# An antibody Fv against a helical surface of a cytoplasmic protein

The starting design is an antibody Fv that sits across helices and an adjoining loop of its target, identified simply as a cytoplasmic protein.

Target: MHVISRAPFDAATNQFPNQAVALADLYRVIKREMYATPEDMKKRFPSLDRMKYREKWWVIDIGGGHLRVMFFADFERGKIFIKHITSHAEYDRLTEYYRRNKE

Starting design: VH: QVQLVQSGAEVKETGESLNISCKVSGNTSTNSWISWVRQMPGNGLEWMGRINPSNSVTNYRPSFQGHVTISADKSTSTAYLQWRSLKASDTAMYYCARNKGVDSGSSNIFNILGIWGQGTMVTVSS VL: EIVMTQSPLTLPVTPGAPASISCRSSQSVLYQDLLNVVDWYLQKPGQSPQLLIYLPKIKHSGVPDRFSGSGSGTDFTLKISRVEAEDVGVYYCMQSLLPADFGQGTRLEIK

Here is the predicted structure of the unmutated complex.
Amino acid sequence: MHVISRAPFDAATNQFPNQAVALADLYRVIKREMYATPEDMKKRFPSLDRMKYREKWWVIDIGGGHLRVMFFADFERGKIFIKHITSHAEYDRLTEYYRRNKE
Amino acid sequence: QVQLVQSGAEVKETGESLNISCKVSGNTSTNSWISWVRQMPGNGLEWMGRINPSNSVTNYRPSFQGHVTISADKSTSTAYLQWRSLKASDTAMYYCARNKGVDSGSSNIFNILGIWGQGTMVTVSS
Amino acid sequence: EIVMTQSPLTLPVTPGAPASISCRSSQSVLYQDLLNVVDWYLQKPGQSPQLLIYLPKIKHSGVPDRFSGSGSGTDFTLKISRVEAEDVGVYYCMQSLLPADFGQGTRLEIK
């Protein structure tokens, strides 16, 4: 997939240094692999789930569940845009924000 | 707090065997790699190898493979560095160090040395 | 094996002045197109080495803010913004892939 920016990964590595390898492995895998459908991506990432409050937004768990990665994906064009890489607690706050501020 | 406590200084002769130890205390993590580092008198640091005490998987710098043995006892949280036959060139300070986790799963790629033992001075006379 | 070359080997510094130590790797230390796996250690006189900085810019717990690391490709730098007397010792860079390789060390001295 074409990952639009590495900046979210660099920021997350600095904020969560104990997850540096998980972040790097994720970055490499999604850069190298193509997913034609969400179903194909779910084979690689079993934790893949749809975000309820944003169209074409997805979430995966990495680092043994320590991090939540929220992203926009266009599977037809093969593009991924990372929106947030967060702790579990921060993810809950962001989910509540998006619930209140639906598109 | 995690601490690494090494065995005491050793004065040996060439051809003797030696086993020095590194005990991990205060540890709440079970999967930390332990590295061994040599510092010859007046010289810099040299990474020798490492062990995961939980499964005894070891990695050696190629120049040390066959010259030393790295082992561990997970029941005592202790790593060992062993020689079958010491040489005068083995005279050095030996440190153990605990690898810093940058992956909670089991990263075995990075050797970031977060916590160090006090060192064991080994003197080998000919 | 990756050769880590430090410069200078001896660095005399006036107290309160900045210091800069260079480390060059003989080949790439980049992991997964994202992480440069280079760390910095200080060995104070008569002490064990201690980790200062890892993944060349992340400060280890308890390291003063005057220390910073940077670099990419094969060139890495440790900086001290204002040298204090307690900063005296030998600084080592290390590439911490497997097997790991230290630089030869840089002795920081107060002049």

Numbering is sequential along each chain and follows no antibody scheme. In CDR-H3, heavy-chain V102 and D103 form backbone hydrogen bonds with target N18, A20 and V21. CDR-L1, light-chain Y31 to L35, gathers around target A24 and reaches D25, R28 and K31, while light-chain Y54 rests on target P17. All structures and binding effects here are computed estimates, untested by experiment.

## The two binding loops

The first mutant combines heavy-chain D103->T and S104->K with light-chain Y31->Q and Y54->L. According to the prediction, it binds far worse than the starting design. The swaps remove aromatic rings from target A24 and P17, a plausible cost, but no reliable pose emerges to show what replaces them.

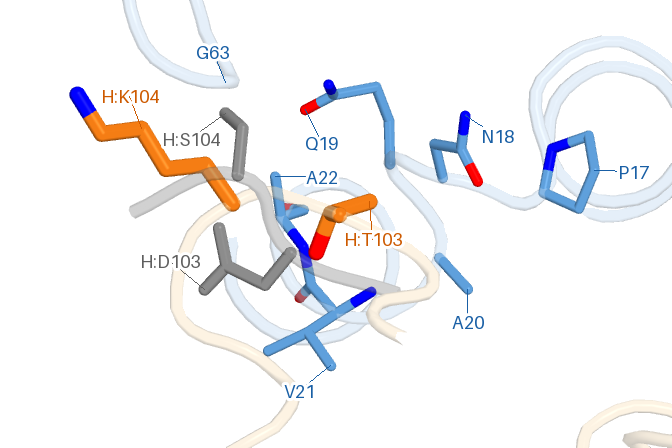
Heavy-chain D103->T and S104->K, overlaid on the earlier pose near target N18 and V21, with old side chains gray, new ones orange and target residues blue. Each close-up shows one of several predicted models, with close polar atoms joined by dashes; the discussion ignores those that don't recur across predictions.

With heavy-chain V102->T and light-chain Y31->F, Q32->N and L35->V, the predicted interaction suffers badly. Phenylalanine lacks the hydroxyl that light-chain Y31 can offer target D25, and valine has less reach toward target A20 and A24. The mutant cannot be placed confidently, so these explanations remain inferences.

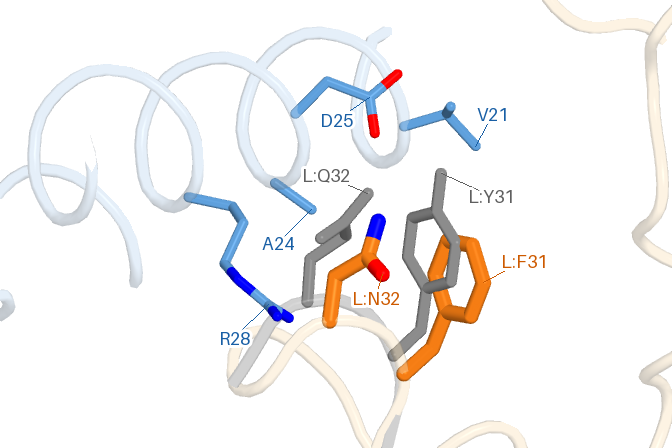
Light-chain Q32->N and Y31->F, overlaid on the earlier pose near target A24, D25 and R28.

Heavy-chain K100->R, S104->D and S106->G, together with light-chain Q32->R, seem to help modeled binding. Heavy-chain R100 gains a hydrogen bond to target N18, and D104 bonds to target H66 and the N18 backbone, which serine only grazed. Light-chain R32 turns a hydrogen bond with target D25 into a salt bridge. These gains may outweigh its closeness to the like-charged target R28 and the parting of light-chain I58 from target P17. This mutant becomes the current lead.

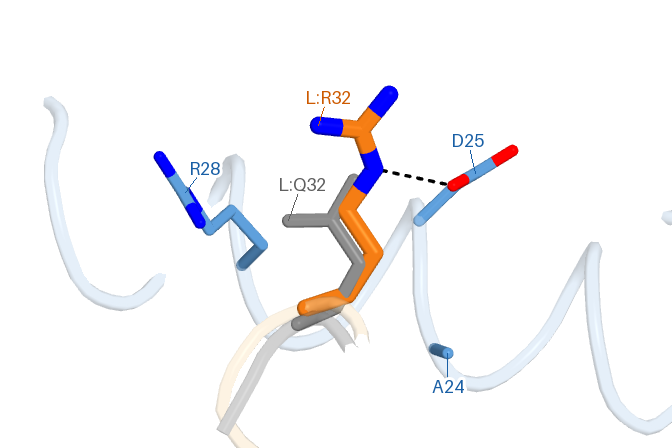
Light-chain Q32->R beside target A24, D25 and R28.

With heavy-chain D103->S and light-chain P56->A, it seems from the model that the mutant binds more strongly than the current lead, and both swaps are kept. The serine still lies against target V21 but loses the backbone bond to N18, while light-chain position 56 stays out of contact. No new contact explains the gain, though removing a charge beside a hydrophobic valine may help.

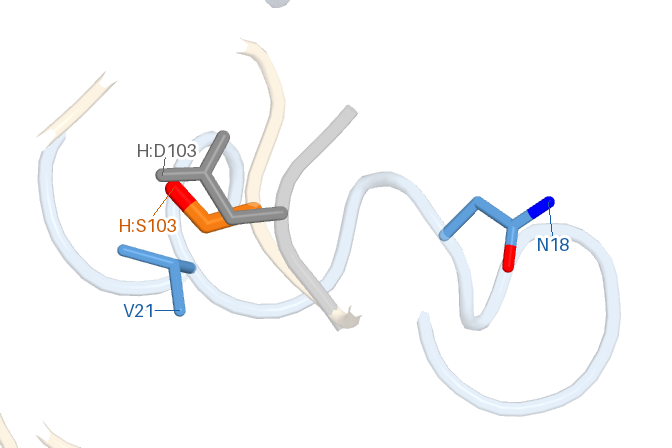
Heavy-chain D103->S beside target N18 and V21.

## The periphery and the patch around target V21 and A24

If heavy-chain V57->D and light-chain V38->L are applied, predicted binding stays about flat, and neither is kept. Neither position holds a target contact before or after. A salt bridge from light-chain D33 to target R32 disappears without evident net cost.

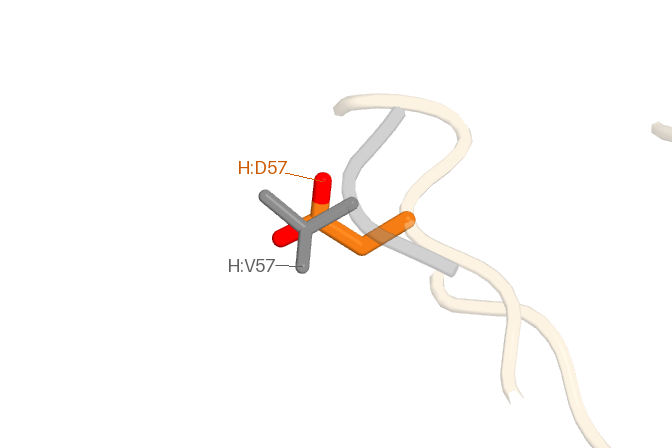
Heavy-chain V57->D, with no target residue close enough to draw.

The mutant with heavy-chain S103->G and light-chain Y31->M is predicted to bind far worse than the current lead. Methionine loses the tyrosine's contact with target A24 and its hydrogen bond to D25. Glycine trades packing against target V21 for a backbone bond to N18. The pose shifts, separating light-chain L35 from target T13 and breaking the bond between heavy-chain D104 and target H66.

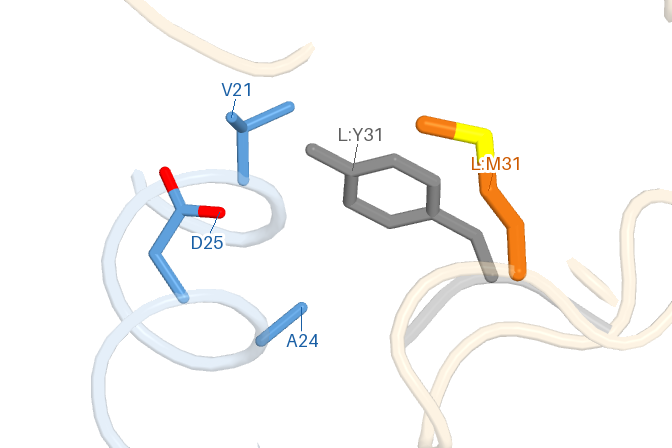
Light-chain Y31->M beside target V21, A24 and D25.

Under heavy-chain S103->E and light-chain L35->T, the computed interaction suffers severely. In the current lead, the leucine spans target T13, A20 and A24, a largely nonpolar patch that a shorter, polar threonine probably covers poorly. Without a dependable pose, the glutamate is equally suspect.

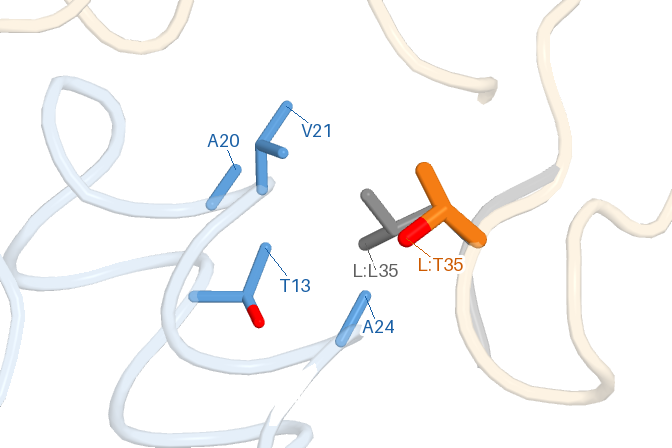
Light-chain L35->T, overlaid on the earlier pose near target T13, A20 and A24.

Heavy-chain V102->L with light-chain R32->Q seems to hurt predicted binding. Leucine loses the valine's backbone bonds to target A20 and V21, and its heavy-chain neighbors lose packing against target V21 and the bond to H66, suggesting that extra bulk unseats the loop. Glutamine hydrogen-bonds to target D25 and R28 but gives up the salt bridge.

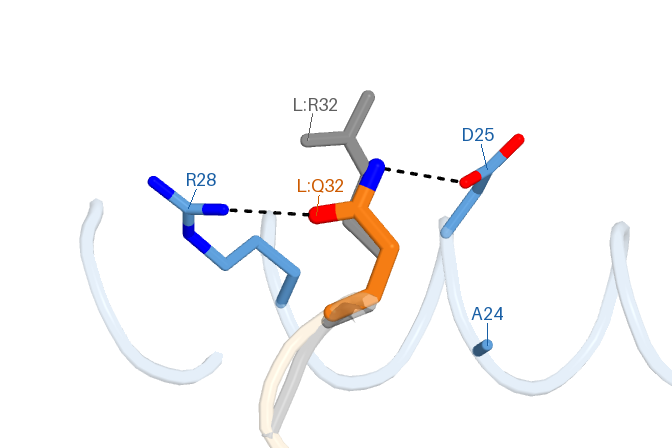
Light-chain R32->Q beside target A24, D25 and R28.

Given heavy-chain G101->F, S103->Q and F110->I plus light-chain Y31->G, the modeled mutant seems to bind much less strongly than the current lead. It adopts a different pose, with phenylalanine against target A11, A12, Q15 and F16, and glutamine bonded to target P8, H84 and I85. These contacts apparently cannot replace the old ones, including the tyrosine's hold on target A24 and D25.

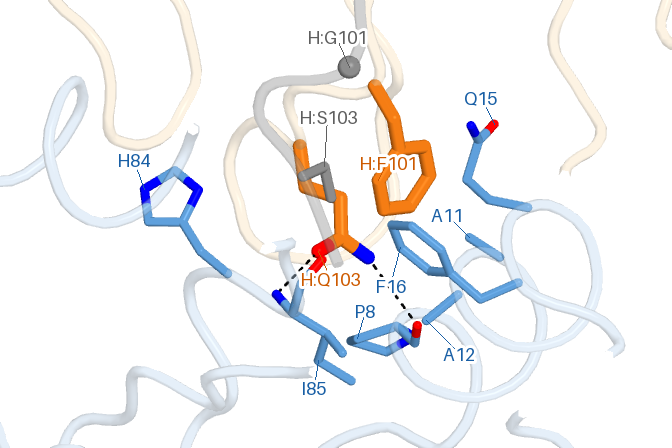
Heavy-chain G101->F and S103->Q near target P8, F16, H84 and I85, with the old binder overlaid on the new pose.

If heavy-chain G101->N and I109->V are applied with light-chain V38->L and L98->R, binding is expected to go up, and all four enter the current lead. The contacts do not explain why. Asparagine only brushes target N18, as glycine does, the other positions make no lasting contact, and heavy-chain D104 loses its bond to target H66.

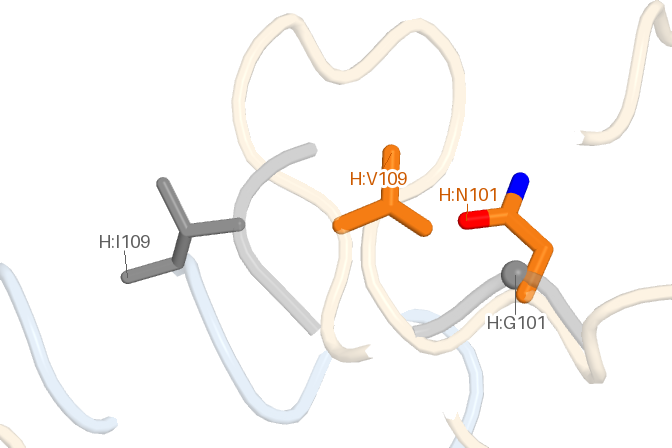
Heavy-chain G101->N and I109->V, with no target residue close enough to draw.

## The polar contacts at target N18 and D25

Heavy-chain S103->P, D104->E and F110->Y with light-chain L55->V give a mutant that, according to the prediction, binds far worse than the current lead. In that lead, heavy-chain S103 has a backbone bond to target N18 and joins heavy-chain F110 against target V21. Proline, which restricts the backbone and lacks an amide hydrogen, could disrupt this arrangement, but the mutant's pose is uncertain.

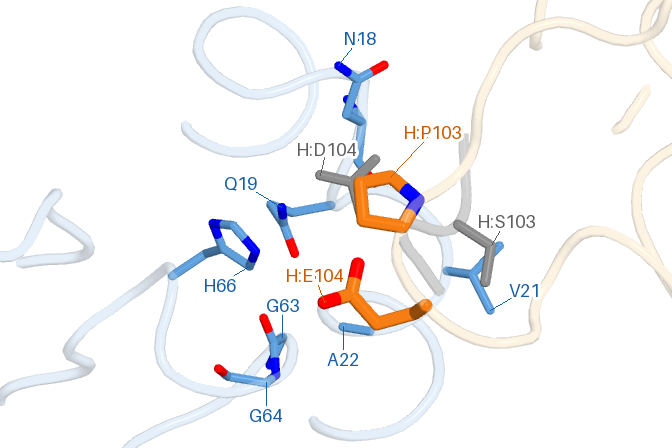
Heavy-chain D104->E and S103->P near target N18, Q19, V21 and H66.

With heavy-chain S103->E and light-chain Y31->W, L34->P and Y54->F, the modeled interaction suffers greatly. Tryptophan still touches target V21 but loses A24 and D25. Proline retains only target A24, giving up the leucine's packing against F9 and Y27 and its backbone bond to R6. Heavy-chain V102 also loses its backbone bonds, so both loops are disturbed.

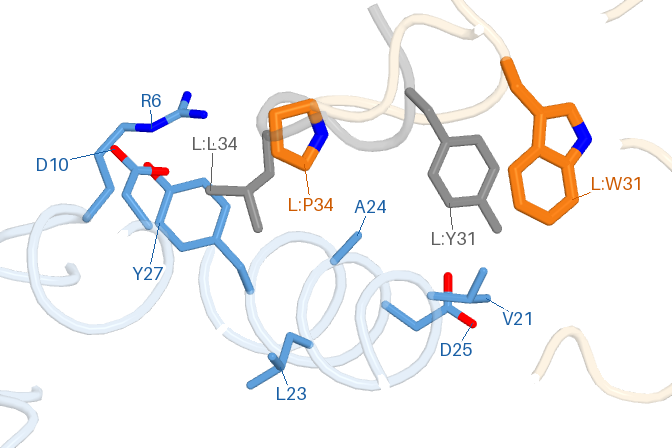
Light-chain L34->P and Y31->W near target R6, V21, A24, D25 and Y27.

Light-chain Y31->V and Y54->F together seem to hurt computed binding. Phenylalanine preserves the contact with target P17, whereas valine loses the tyrosine's contacts with target V21, A24 and D25, making it the likelier cause. Elsewhere, new packing against target P17 and N14 accompanies losses at V21 and R28.

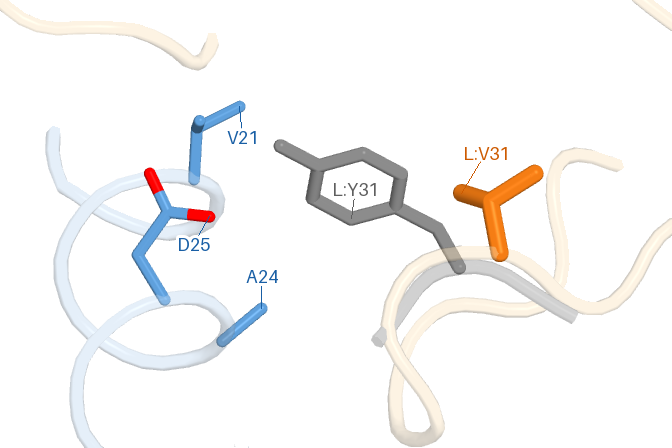
Light-chain Y31->V beside target V21, A24 and D25.

With heavy-chain R100->W, S103->Q and D104->L plus light-chain L34->V, it seems from the prediction that the mutant binds far less strongly than the current lead. No trustworthy pose results. Hydrophobic residues may suit the surroundings of target N18 poorly, and valine may underfill the leucine's space among target F9, A24 and Y27.

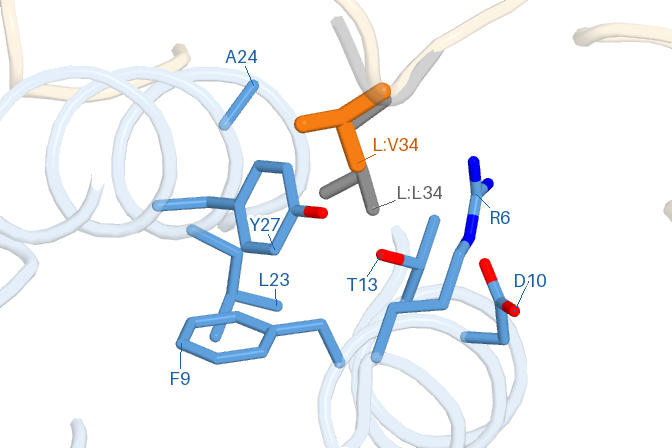
Light-chain L34->V, overlaid on the earlier pose near target R6, F9, A24 and Y27.

If heavy-chain S103->N and light-chain Y31->Q are applied, predicted binding goes down sharply. Both amides can form hydrogen bonds, but glutamine probably cannot reproduce a ring lying across target V21 and A24, and asparagine may crowd the serine's site by target N18. The model offers no reliable placement to check either idea.

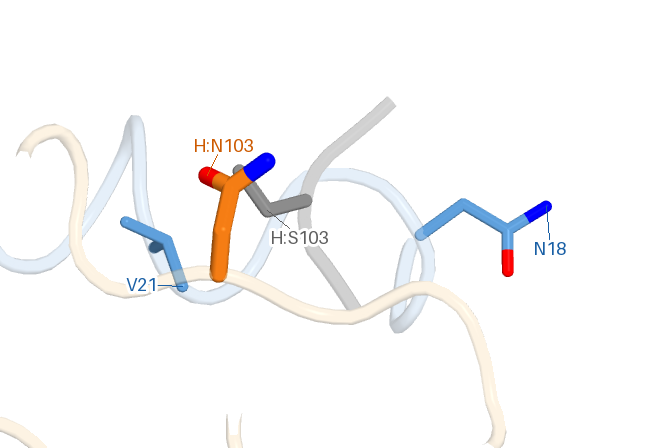
Heavy-chain S103->N, overlaid on the earlier pose near target N18 and V21.

The mutant with heavy-chain D104->S and light-chain R32->N is predicted to bind better than the current lead, and both swaps are kept. Serine makes a backbone bond to target N18, which the aspartate now only skims. Asparagine keeps the packing against target A24 and R28 and replaces the D25 salt bridge with a hydrogen bond, plausibly relieving repulsion from R28. Heavy-chain S107 also gains hydrogen bonds to target D25.

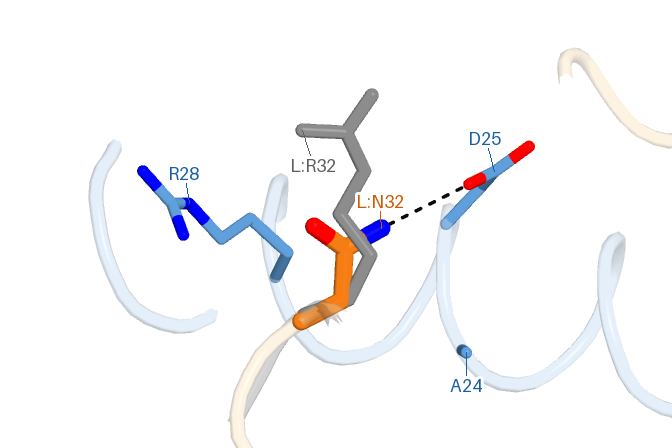
Light-chain R32->N beside target A24, D25 and R28.

## The interface as a whole

This last mutant is the best overall, with a confidently modeled interface and predicted binding far better than the starting design's. It carries heavy-chain K100->R, G101->N, D103->S, S106->G and I109->V, and light-chain Q32->N, V38->L, P56->A and L98->R.

Final design: VH: QVQLVQSGAEVKETGESLNISCKVSGNTSTNSWISWVRQMPGNGLEWMGRINPSNSVTNYRPSFQGHVTISADKSTSTAYLQWRSLKASDTAMYYCARNRNVSSGGSNVFNILGIWGQGTMVTVSS VL: EIVMTQSPLTLPVTPGAPASISCRSSQSVLYNDLLNVLDWYLQKPGQSPQLLIYLAKIKHSGVPDRFSGSGSGTDFTLKISRVEAEDVGVYYCMQSLRPADFGQGTRLEIK

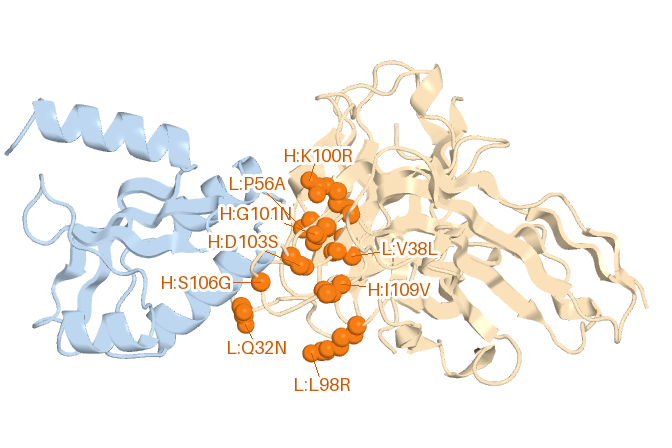
The final complex, with the target pale blue, the binder pale orange and side chains that differ from the start as orange spheres.

Because the swaps always come in groups, preferences at single positions are inferred. In the light chain, the predictions favor tyrosine at 31, covering target V21 and A24 while bonding to D25. They also favor leucines at light-chain 34 and 35 for the nonpolar surface around target A24, and a neutral asparagine at light-chain 32 between the opposite charges of target D25 and R28. Light-chain D33 and K57 add salt bridges to target K31 and D10.

In the heavy chain, they favor a loop whose backbone can bond to target N18, A20 and V21. That loop has valine at 102 and small serines at 103 and 104, supported by heavy-chain R100 at target N18, S107 at target D25 and F110 at target V21. The predictions argue against replacing light-chain Y31, shortening the two leucines, or changing heavy-chain V102 or S103, since every mutant that does so fares worse.